Biochemist: The binder covers a mostly helical surface of a Flavobacterium DMP19 family protein, where aromatic and aliphatic side chains lie among acidic ones.

The target sequence is MKTEKERIEKIKRHKKTLPYIKKEELLNYNDNTWDLFFLLLSNYYEIMDIETEDDFTDSQRTLIAYNIMYGEITTGGFLELIKNGYGSYIFESIFSETLKKWGATEMAVHINKAKEIYFQNKTELEIVRTCEDLFDMYQQYPEFNVLDNEFFKIMNSESDKIKQYIQQHINEFAIVA

The starting minibinder, our first template, is MTKEEKMERIVEKLEEVIEKYAEKGDELTPRQKRRLESAVKIVERYRGGDKNVRARVINYAMLLNRILRR

The predicted pose of the binder on its target:
């Protein structure tokens, strides 16, 4: 039935938000960890114009969350992440548990350390703040300086572990043609 | 399209979202204004050559419109 292929493709698009990526394009991005993440995330961005985040799989949402965490911590630390309203997105989800399953165990343990402090102080940490308040937040919660420093020590090796998982399970992240 | 060209398209779309919400002016809540200010600063850092903000540029491009609606 020549409409069978079309019907199957519609079902895949309807049920999943997995982008079609050419095999040769994937090979061009596989050399560097963040090149691979960029390829996937840029495609998810295009899908996000049509679909909602809730339509993405747990694997796709976890990679998106990793990008959020990485971006916020590398520019302003854990308190920047919290100040910008990402605390619930990172600490109140399956994010750390999924990273552990992927083999990024040190990052999962580290996120859980930050999670404990976040939950102990959530009401105070979630007060709406300005950009200038970041210094004062670190004065009130100096333990996040230590957590930021430990993140910087492990971030490259843990990102490489995430890359390895993605490469071994690429069909959770994209349809390679 | 090169990696750099893909990134440039993403930044341009983020700039469009920033302009859209800047037009609302005083209709923005304090939280919305701060998120918009952060997005502006990230674009400025990217345009100034800071390679370390690419992850945040992608985040804002993907999510800023949805975040600002809340």
């Amino acid at each position: 039935m020549k409409t069978e292929k079309e019907r199957i493709e519609k079902i895949k698009r309807h049920k999943k938000t997995l982008p079609y990526i050419k095999k040769e394009e994937l090979l061009n991005y596989n050399d560097n960890t963040w090149d691979l993440f960029f390829l996937l995330l840029s495609n998810y961005y295009e899908i996000m114009d049509i679909e909602t985040e809730d339509d993405f799989t747990d694997s796709q949402r976890t990679l998106i969350a990793y990008n959020i965490m990485y971006g916020e911590i590398t520019t302003g630390g854990f308190l920047e992440l919290i100040k910008n309203g990402y605390g619930s997105y990172i600490f109140e989800s399956i994010f750390s548990e999924t990273l552990k399953k992927w083999g990024a165990t040190e990052m999962a343990v580290h996120i859980n350390k930050a999670k404990e402090i976040y939950f102990q102080n959530k009401t105070e940490l979630e007060i709406v703040r300005t950009c200038e308040d970041l210094f004062d937040m670190y004065q009130q919660y100096p333990e996040f300086n230590v957590l930021d420093n430990e993140f910087f020590k492990i971030m490259n090796s843990e990102s490489d572990k995430i890359k390895q998982y993605i490469q071994q399970h690429i069909n959770e992240f994209a349809i390679v043609a | 399209m090169t990696k750099e060209e893909k990134m440039e398209r993403i930044v341009e779309k983020l700039e469009e979202v920033i302009e859209k919400y800047a037009e609302k002016g005083d209709e923005l809540t304090p939280r919305q204004k701060r998120r918009l200010e952060s997005a502006v600063k990230i674009v400025e850092r990217y345009r100034g050559g800071d390679k370390n903000v690419r992850a945040r540029v992608i985040n804002y491009a993907m999510l800023l419109n949805r975040i600002l609606r809340r």

Structural biologist: All the structures and binding effects here are predicted, not measured.

Biochemist: What do the binder swaps K13R, N52F and A61Q do?

Structural biologist: The modelled interface deteriorates. In the template, K13 on helix 1 pairs with target D49 and, like A61 on helix 3, rests against target Y45; N52 is peripheral. Glutamine may crowd Y45, but the new placement is too uncertain to tell.

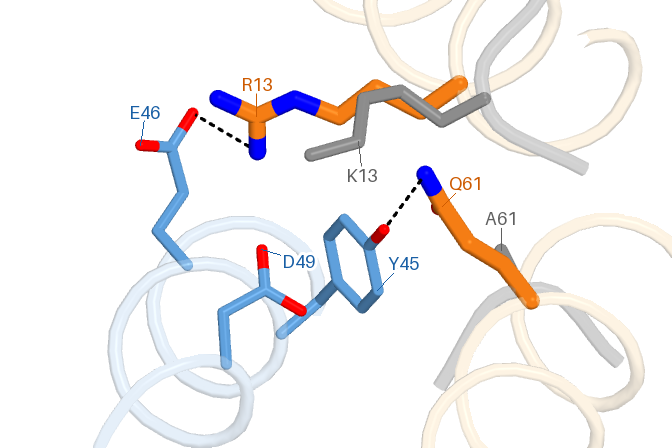
K13R and A61Q beside target Y45, E46 and D49, with old side chains gray, new ones orange and target residues blue. The close-ups each come from a single predicted structure, whose polar contacts are dashed; the description keeps to bonds found in a majority of the models.

Biochemist: And I10L, S38H and M62L?

Structural biologist: This design scores below the template, with no reliable docking. I10 and M62 originally flank target Y45, while S38 on helix 2 hardly reaches the target. Leucine stays hydrophobic, so shape may matter, though histidine could equally be responsible.

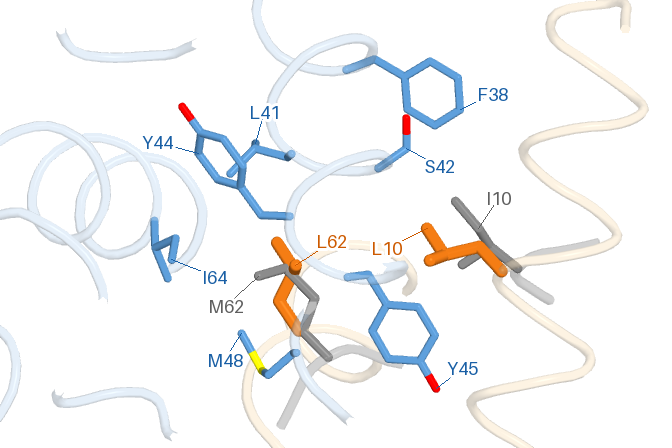
M62L and I10L near target S42, Y45 and I64.

Biochemist: What about K6A, V53N and L63K?

Structural biologist: Predicted affinity decreases, and the binding geometry is unresolved. Alanine cannot keep K6's salt bridge to target E25, and lysine puts charge where L63 meets target I68. Either could hurt; V53 only skims target T75.

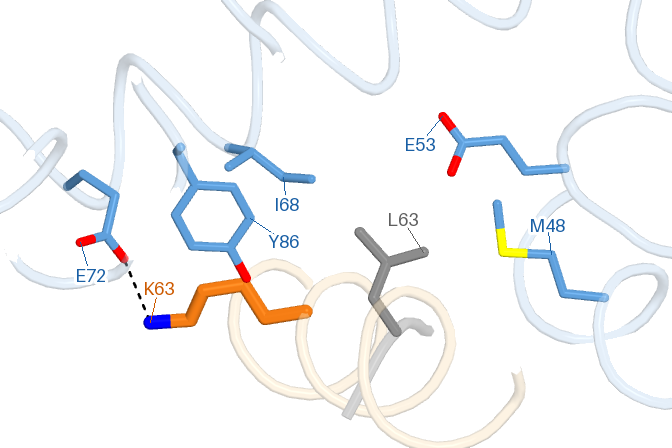
L63K near target I68 and Y86.

Biochemist: How about K6R, K13H and L63I?

Structural biologist: They are predicted to be tolerated, leaving the template unchanged. R6 keeps the bridge to target E25 and adds a hydrogen bond to Y29. H13 gives up target D49 but hydrogen-bonds to Y45, and I63 touches target Y86 instead of I68. Gains and losses may cancel.

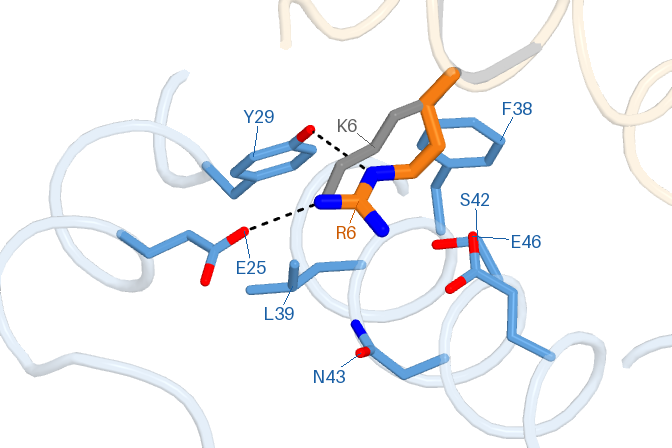
K6R with target E25, Y29, F38 and S42.

Biochemist: R9D, I58Q and N59V?

Structural biologist: The modelled interface deteriorates sharply, leaving no dependable arrangement. Aspartate may repel R9's former partner, target E46. Glutamine makes I58's contact site on target F38 polar, and valine lacks N59's amide for bonding to target N67.

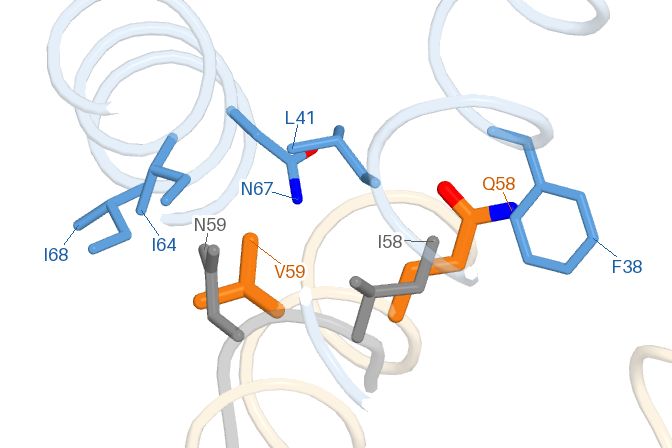
N59V and I58Q near target F38, N67 and I68.

Biochemist: What happens with R34D, N59M and M62F?

Structural biologist: The design scores level with the template, which stays. On helix 2, D34 trades a hydrogen bond to target R129's backbone for a bridge to K83. M59 loses the bonds to target N67, while F62 spreads across target L41, Y44, Y45, M48 and I64. Broader packing may offset lost polar contacts.

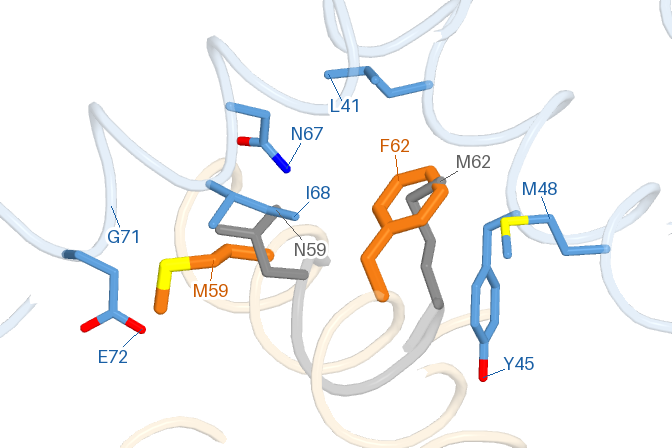
M62F and N59M among target L41, Y45, M48 and I68.

Biochemist: And K13R, N59D and N65K?

Structural biologist: Predicted affinity increases greatly, making this the template. R13 bridges target E46 as well as D49. Position 65 on helix 3, previously without a steady partner, now bridges target D49 and bonds to Y45's backbone. D59 retains a hydrogen bond to target N67. Positive charge plausibly suits this acidic patch, but no swap is isolated, and K13R also appeared in a poorer design.

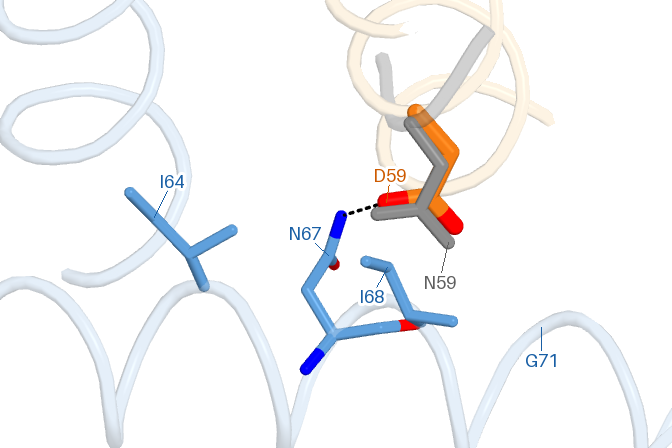
N59D beside target N67 and I68.

Biochemist: What of K3R, R31E and R54K?

Structural biologist: Together they are predicted to be damaging. R3 on helix 1 keeps its bridge to target D35, and position 31 on helix 2 stays marginal. K54 on helix 3 loses arginine's contacts with target D35 and F38, and both bridges to target D49 disappear. Those losses may explain it.

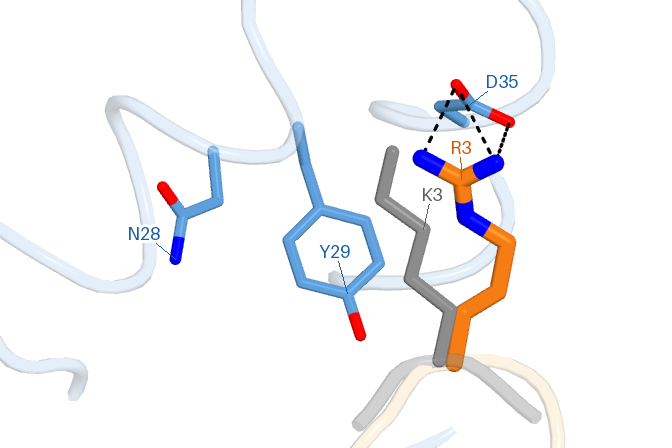
K3R with target N28, Y29 and D35.

Biochemist: R34V, A55M and I58V?

Structural biologist: The modelled interface improves, and these swaps enter the template. M55 keeps alanine's backbone bond to target N67 and reaches W34, F38 and L41, a hydrophobic patch suited to its flexible side chain. V58 still contacts target F38 and L41, and V34 removes a positive charge near target K83. These changes apparently outweigh losing the bridges to target D49.

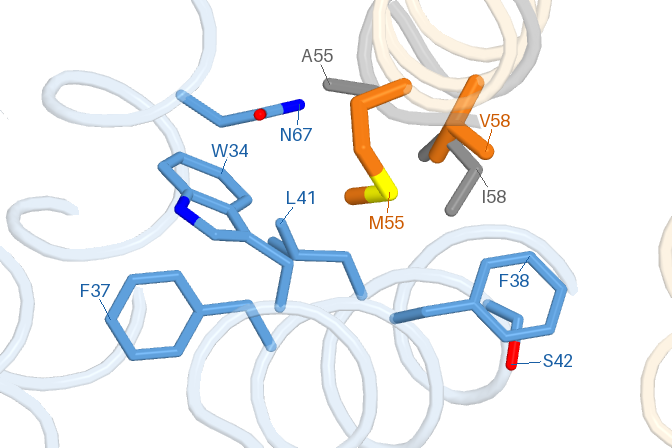
A55M and I58V against target W34, F38 and L41.

Biochemist: How do R31S, R35P and V58A fare?

Structural biologist: They score far below the template, without a trustworthy placement. R31 and R35 had bonded to the backbone of target K83 and N84. Serine is probably too short, proline may distort helix 2, and alanine offers target F38 and L41 less surface.

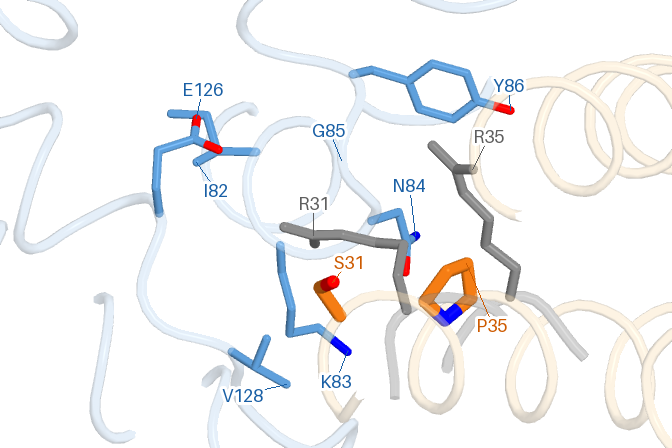
R31S and R35P near target K83, N84 and G85.

Biochemist: And R35Q, V43A and R45A?

Structural biologist: Predicted affinity holds about steady, so the template stands. Q35 preserves the bond to target N84's backbone, suggesting that charge is dispensable there. Positions 43 and 45, also on helix 2, have no lasting target contact before or after.

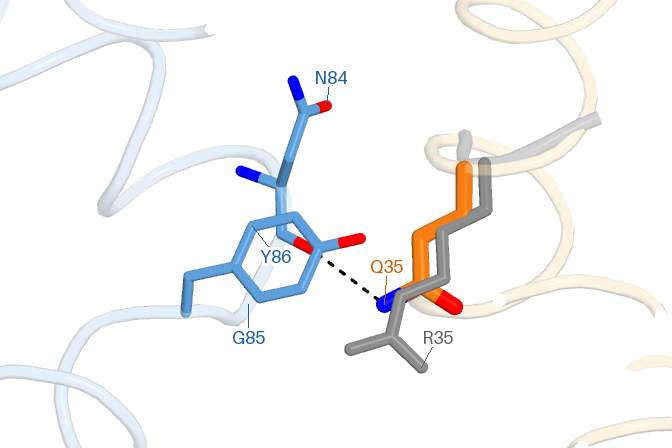
R35Q beside target N84.

Biochemist: What about T2V, E37P and A61R?

Structural biologist: They are predicted to be very damaging, and the docking becomes uncertain. T2, in a loop, and E37 only graze the target. Proline could disrupt helix 2, and arginine may be too bulky where A61 meets target Y45.

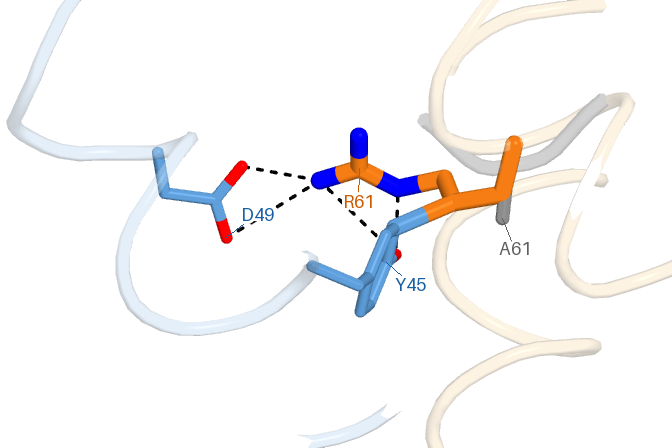
A61R near target Y45 and D49.

Biochemist: E37N, M55D and D59P?

Structural biologist: Predicted affinity decreases steeply. D55 loses methionine's contacts with target W34, F38, L41 and N67, as might be expected of a short, charged side chain. P59 still touches target N67 but drops the hydrogen bond and may strain helix 3. N37 loses only a marginal contact.

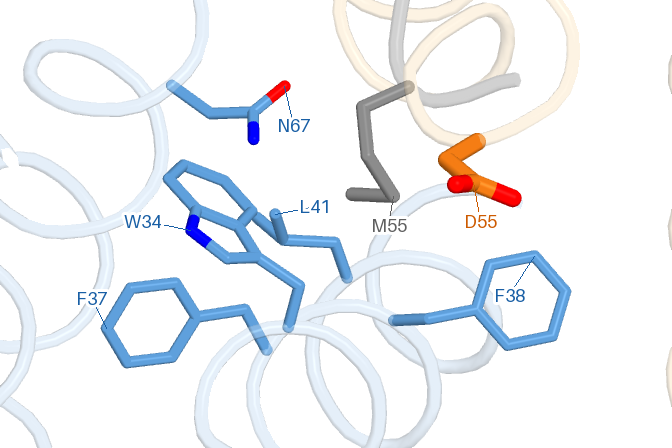
M55D near target W34, F38, L41 and N67.

Biochemist: How about K3E, R13Y and Y60F?

Structural biologist: The modelled interface is about as good, and the template remains. E3 replaces the bridge to target D35 with like charge, though it touches F38. Y13 exchanges the bridge to target E46 for contact with Y45, and position 60 on helix 3 still just brushes target E72. The contacts don't readily explain this tolerance.

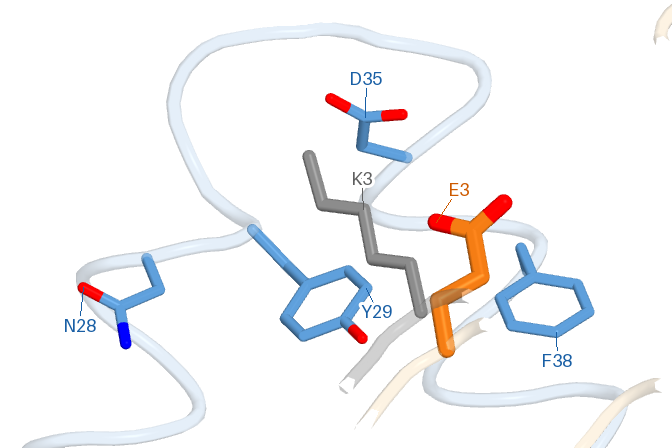
K3E near target D35 and F38.

Biochemist: And R35Q, S38V and R66K?

Structural biologist: The combination is predicted to be advantageous and becomes the template. Q35 keeps its bond to target N84, and V38 comes just within reach of N84 and C131. K66 on helix 3 retains the bridge to target E53 but leaves M48. Elsewhere, R13 regains target D49, P30 meets target V128 and R31 bonds to target E126's backbone, so the benefit may be indirect.

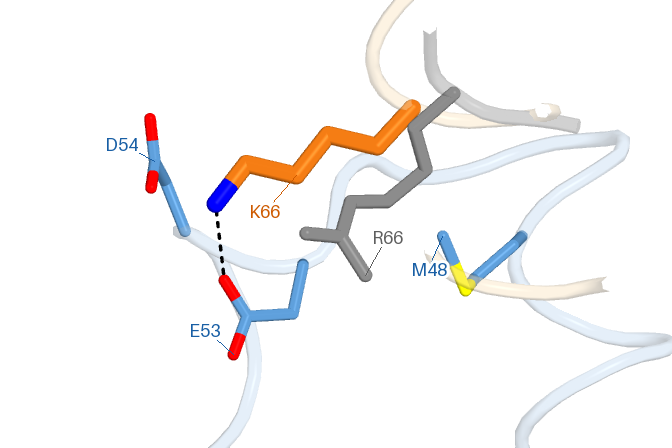
R66K with target M48 and E53.

Biochemist: Which design is best overall?

Structural biologist: That one, which scores far above the start and has a confidently modelled interface. It carries K13R, R34V, R35Q, S38V, A55M, I58V, N59D, N65K and R66K.

Its sequence is MTKEEKMERIVERLEEVIEKYAEKGDELTPRQKVQLEVAVKIVERYRGGDKNVRMRVVDYAMLLKKILRR

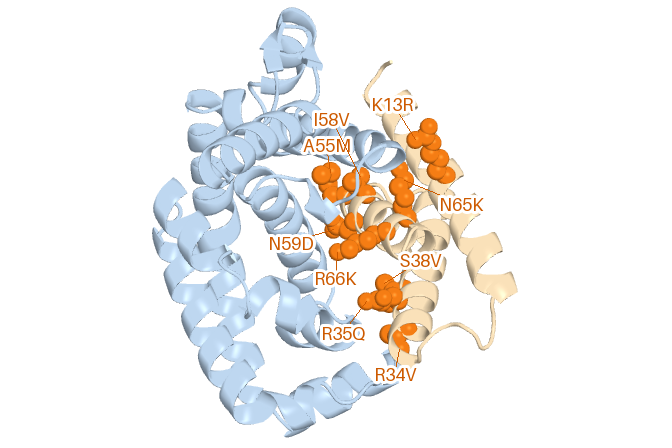
The whole complex, with the target pale blue, the binder pale orange and side chains differing from the start as orange spheres.

Biochemist: So what does this target want from a binder?

Structural biologist: The predictions favor a hydrophobic center: binder M55 and V58 against the target patch around F38, and I10, a small A61 and methionine or phenylalanine at 62 around target Y45. Around it, they favor basic side chains at binder positions 6, 9, 13, 56, 65 and 66, facing target E25, E46, D49, E72 and E53, although 13 accepts alternatives. Hydrogen bonds from binder D59 to target N67, and from R31 and Q35 to the target backbone at K83 and N84, complete the interface.

They disfavor helix prolines, aspartate at binder position 9 or 55, glutamine or alanine at 58, and long side chains at 61. Each came with other swaps, so those warnings remain inferences.